User: The target is ThiS, a sulfur carrier protein from Legionella sp. km772. Where does this 90-residue minibinder sit on it?

Target: MEGEFSVVITINGETKPLENKYLSDALVAWGYSMNLPMAIAVNYAVVPHSAYATWELKPNDIIEILMPMQGG

Starting binder: SNEEVFEIVKQNFKYKVKEVLKELGVDEKDINKIANRVLDKMLKIVEKELKKGVYDDDEAFKKAVILFIQYLRNPELLRELIKEVLKELQ

Folding the sequences together gives this model.
Amino acid sequence: MEGEFSVVITINGETKPLENKYLSDALVAWGYSMNLPMAIAVNYAVVPHSAYATWELKPNDIIEILMPMQGG
Amino acid sequence: SNEEVFEIVKQNFKYKVKEVLKELGVDEKDINKIANRVLDKMLKIVEKELKKGVYDDDEAFKKAVILFIQYLRNPELLRELIKEVLKELQ
């Protein structure tokens, strides 16, 4: 049984395929603007904006993304 | 900065609370006030949890953020908190 095909991550509770190596590339692919402040945590560790471009995503990462609300 | 992140977290929390209040039929004129009251109660919950351990400032910040996210992501937890506040206002 080769169970290696499901390389996934969890984003805000939703499982998605892991298709990007770096957090910043994944954020763009998911439609987030890199120029807006965001609150991002990976595996219960807050990720500063300065680290997005070099943060490597790993299988089964749990990612929480919060954006500024309207009017921000 | 941790302050900017925490403000984003609190704003997201209040937004979600307001959505639930609207679903519950709360009058639009009362939603803002009640949402602020719910946020205050959530902040007290965070404070209580932080007193259960010994955390440096960064750890306390991270724990606070994660607690807020838990409520944002669990509709049952959030609705229970909101209902407690509504009950107090009766």

Model: The binder's first and third helices cover a largely hydrophobic patch of strands and adjoining loops. All structures and binding outcomes here are computational estimates, with no measurement behind them.

User: What does the binder swap Arg73→Leu do in helix 3?

Model: The design ranks lower than the start, which remains the incumbent, or best so far. Arg73 forms a salt bridge with target Glu64, which leucine cannot do. That loss may be the cause, but the variant has no reliable pose to inspect.

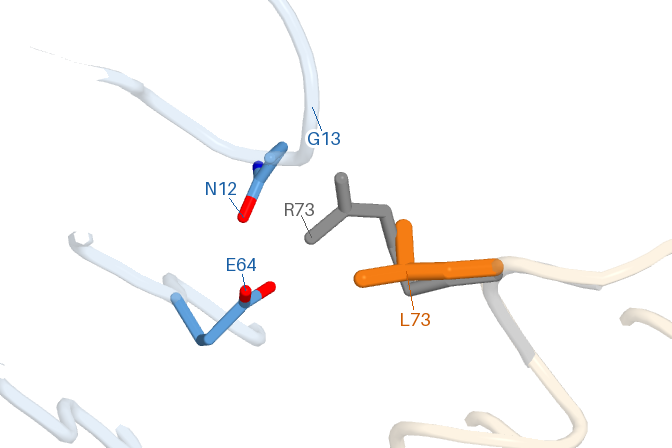
Arg73→Leu overlaid on the earlier pose, with the old side chain gray, the new one orange, and target Asn12, Gly13 and Glu64 blue. These views use one predicted model apiece and draw its polar contacts as dashes; only those that persist from model to model count as bonds in the text.

User: And Gln11→Leu, in helix 1?

Model: Computed binding goes down. Gln11 only grazes target Met69, and the leucine design cannot be placed with confidence, so contacts leave the drop unexplained.

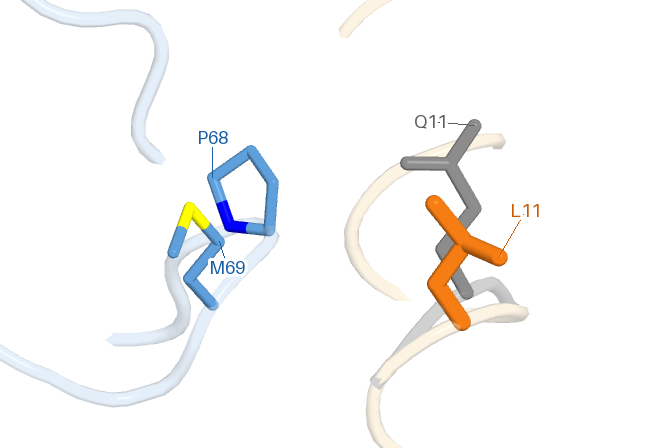
Gln11→Leu beside target Pro68 and Met69.

User: What about Tyr15→Val, a turn further along?

Model: It is predicted to be neutral, and tyrosine stays. Both side chains rest against target Met69, suggesting that this contact needs no aromatic ring.

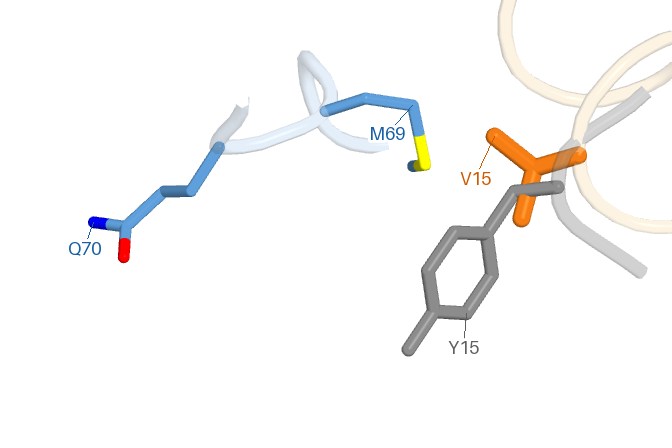
Tyr15→Val with target Met69 and Gln70.

User: How does Ile8→Ala fare in the same helix?

Model: The modelled interface improves, making this the incumbent. Isoleucine touches target Pro37, Met38, Ala39, Leu66, Met67 and Pro68, while alanine keeps only the prolines. However, binder Val5 gains contact with target Met38, and binder Ile69 with target Tyr44. Less bulk may let the helices settle more comfortably.

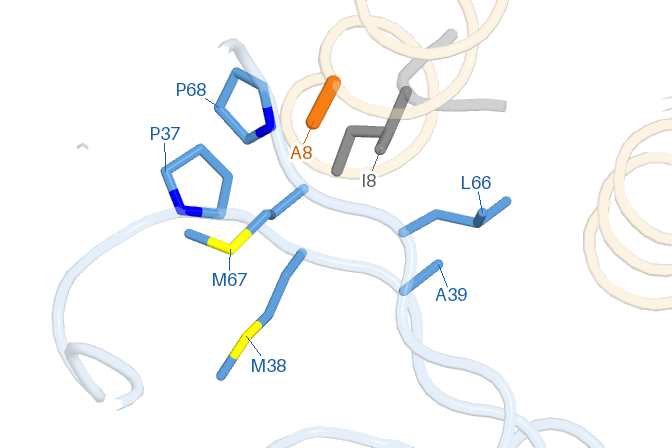
Ile8→Ala among target Pro37, Met38, Ala39, Leu66, Met67 and Pro68.

User: What happens with Arg73→Asn?

Model: Predicted affinity falls sharply. In the incumbent, arginine lies against target Asn12 and Glu64, forming a salt bridge with the latter. The variant's pose is uncertain, but asparagine is short and uncharged, so polarity alone seems insufficient.

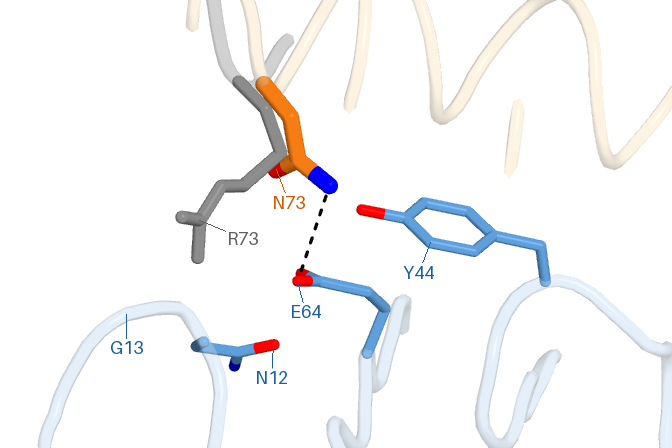
Arg73→Asn with target Asn12, Gly13, Tyr44 and Glu64.

User: And next door, Leu72→Tyr?

Model: This swap is predicted to be deleterious. Either residue meets target Leu66, so the contacts give no clear reason; the larger ring may fit less well.

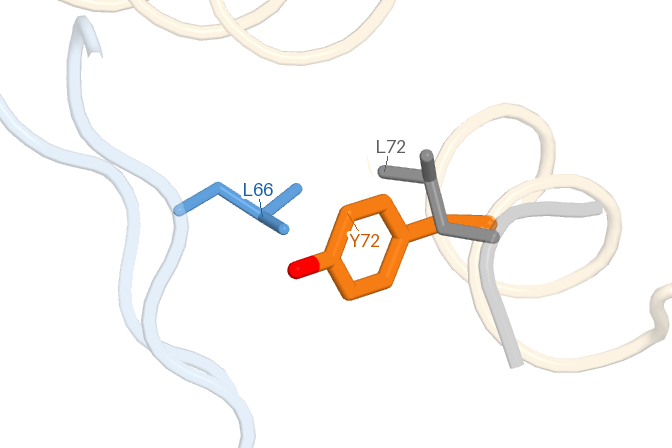
Leu72→Tyr beside target Leu66.

User: What does Gln11→Ser do?

Model: Computed binding goes up, and Ser11 joins Ala8 in the incumbent. Glutamine has no lasting contact here, whereas serine hydrogen-bonds to the backbone of target Met69. Binder Glu4 also gains contact with target Pro37, and binder Lys18 bonds to the backbone of target Gly71. A short polar group plausibly suits this exposed backbone better than glutamine or leucine.

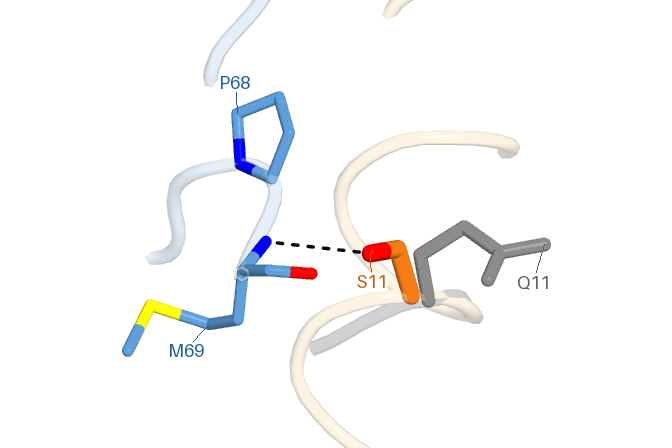
Gln11→Ser with target Pro68 and Met69.

User: How about Lys18→Val, further along helix 1?

Model: The ranking hardly moves, so lysine stays. Valine loses the hydrogen bond to target Gly71, while binder Arg73 gains one to target Asn12. Either these offset each other or the lysine's bond contributes little.

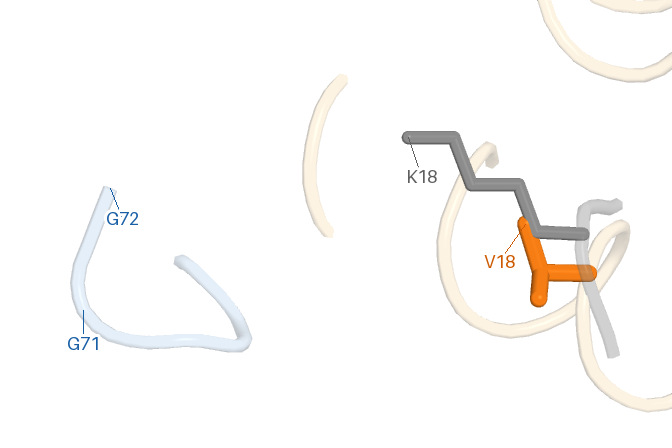
Lys18→Val with target Gly71 and Gly72.

User: And Ala8→Gly?

Model: Predicted affinity is about the same, and alanine is retained. Alanine sits against target Pro68, whereas glycine merely brushes target Met67 and Pro68. Binder Val5 picks up target Pro37, perhaps compensating. Smallness seems to be the main requirement here.

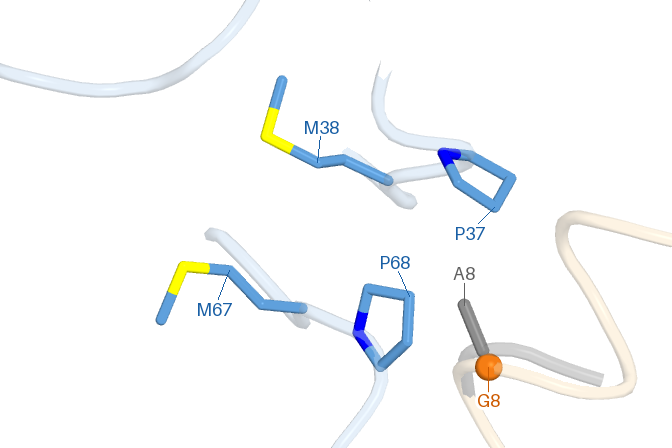
Ala8→Gly among target Pro37, Met38, Met67 and Pro68.

User: What about Lys14→Arg, also in helix 1?

Model: The design ranks far higher and becomes the incumbent. Lysine scarcely reaches target Gly72, but arginine packs against it, and binder Ser11 gains contact with target Pro68. Gly72 ends the chain, so arginine's longer reach and broad charged group may suit the terminal carboxylate, although the model shows only packing.

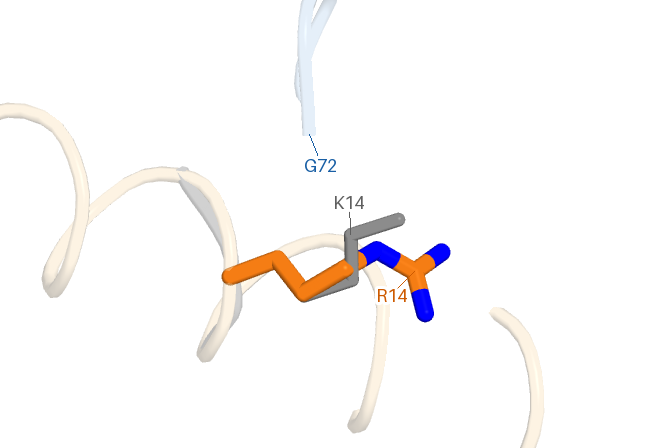
Lys14→Arg beside target Gly72.

User: How does Arg14→Phe compare?

Model: The modelled interface deteriorates badly. Phenylalanine gives up the contact with target Gly72, and binder Lys18 loses its bond to target Gly71. A nonpolar ring probably finds little to hold on a glycine tail.

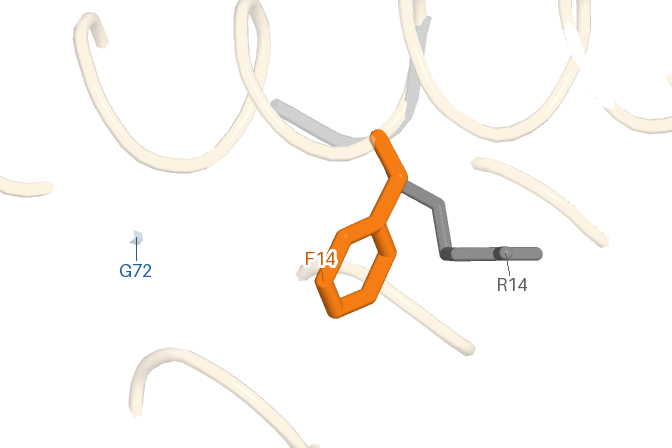
Arg14→Phe with target Gly72.

User: And Gln90→Asn, at the binder's end?

Model: Computed binding is essentially unchanged, and the swap is not kept. Neither amide makes steady contact with the target from this loop.

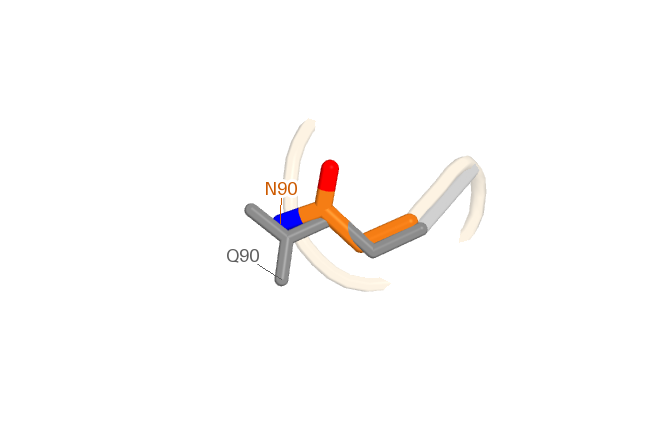
Gln90→Asn, with no target residue near enough to draw.

User: What does Ile69→Tyr do in helix 3?

Model: It is predicted to be strongly deleterious. Isoleucine nestles against Glu64 and Leu66 on a target strand. Tyrosine may be too bulky for that space, though no trustworthy pose is available to confirm this.

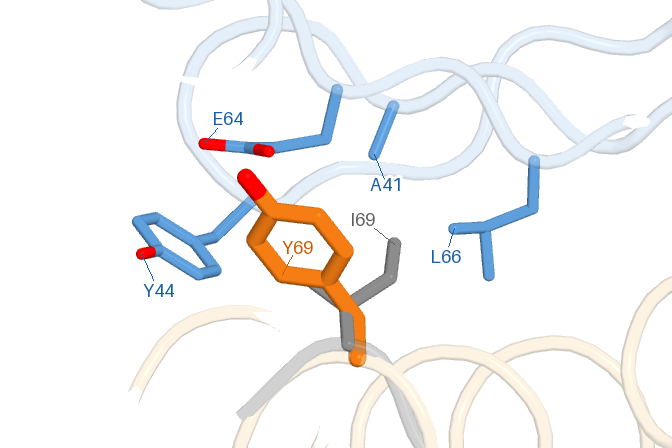
Ile69→Tyr overlaid on the earlier pose, with target Ala41, Tyr44, Glu64 and Leu66.

User: How about Leu72→Ile?

Model: It ranks about level with the incumbent, which keeps leucine. Isoleucine preserves the contact with target Leu66, and binder Arg73 adds a hydrogen bond to the backbone of target Ile65. The position appears to tolerate a similarly sized aliphatic residue better than tyrosine.

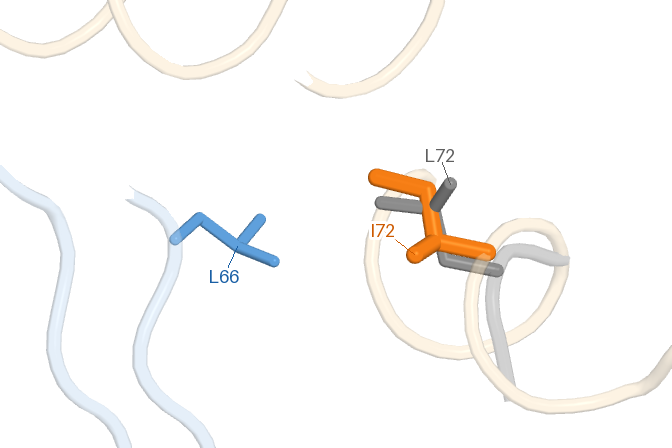
Leu72→Ile beside target Leu66.

User: And Pro75→Glu, in helix 4?

Model: Predicted affinity holds steady, and proline stays. Neither residue engages the target consistently, which probably explains the indifference to charge.

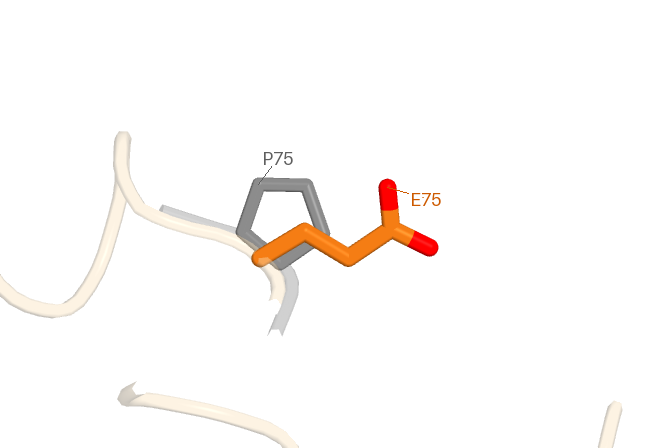
Pro75→Glu, with no target residue close enough to show.

User: What happens with Arg14→Tyr?

Model: Computed binding goes down steeply. Contact with target Gly72 disappears, binder Ser11 no longer packs against target Pro68, and binder Lys18 loses its bond to target Gly71. Even with a hydroxyl, a ring seems unable to replace arginine.

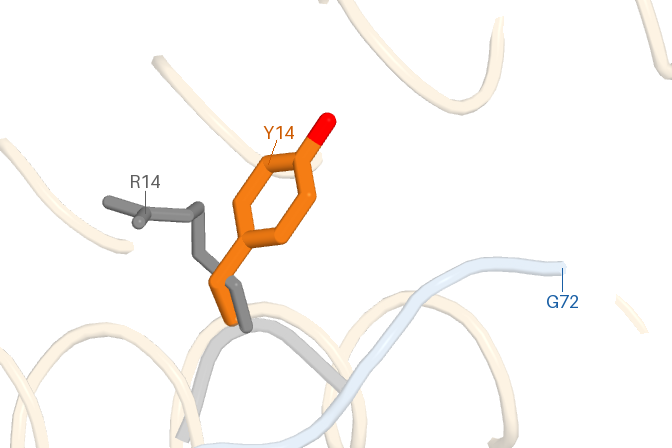
Arg14→Tyr with target Gly72.

User: Which design ranks highest overall?

Model: The one carrying Ile8→Ala/Gln11→Ser/Lys14→Arg. It ranks far above the start, and its interface is confidently predicted.

Final binder: SNEEVFEAVKSNFRYKVKEVLKELGVDEKDINKIANRVLDKMLKIVEKELKKGVYDDDEAFKKAVILFIQYLRNPELLRELIKEVLKELQ

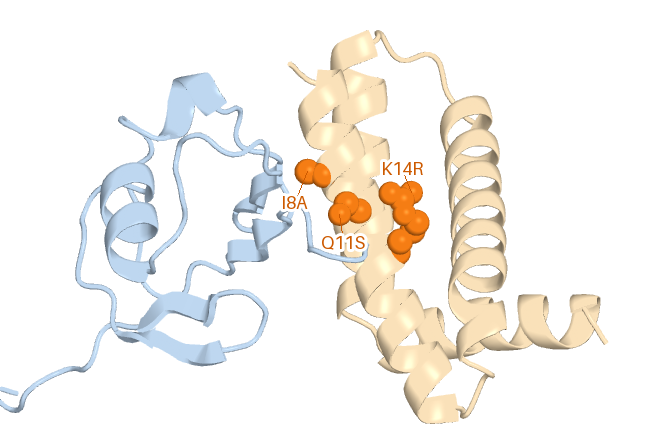
The final complex, with the target pale blue, the binder pale orange and side chains that differ from the start as orange spheres.

User: So what does this target want from a binder?

Model: On helix 1, the predictions favor a small residue at position 8 against target Pro37 and Pro68, serine at 11 for the backbone of target Met69, and arginine at 14 to reach target Gly72. Binder Val5 and Val9 supply hydrophobic packing, and binder Asn12 bonds to the backbone of target Met67, though no swap tests these three.

On helix 3, they favor medium-sized aliphatic residues at 69 and 72 against target Leu66, and arginine at 73 paired with target Glu64. Binder Lys62, Val65 and Ile66, also untested, together cover target Tyr44 and Val46.

The swaps at binder positions 15, 18, 75 and 90 make little predicted difference. The predictions argue against isoleucine at 8, leucine at 11, aromatic rings at 14, tyrosine at 69 or 72, and an uncharged residue at 73.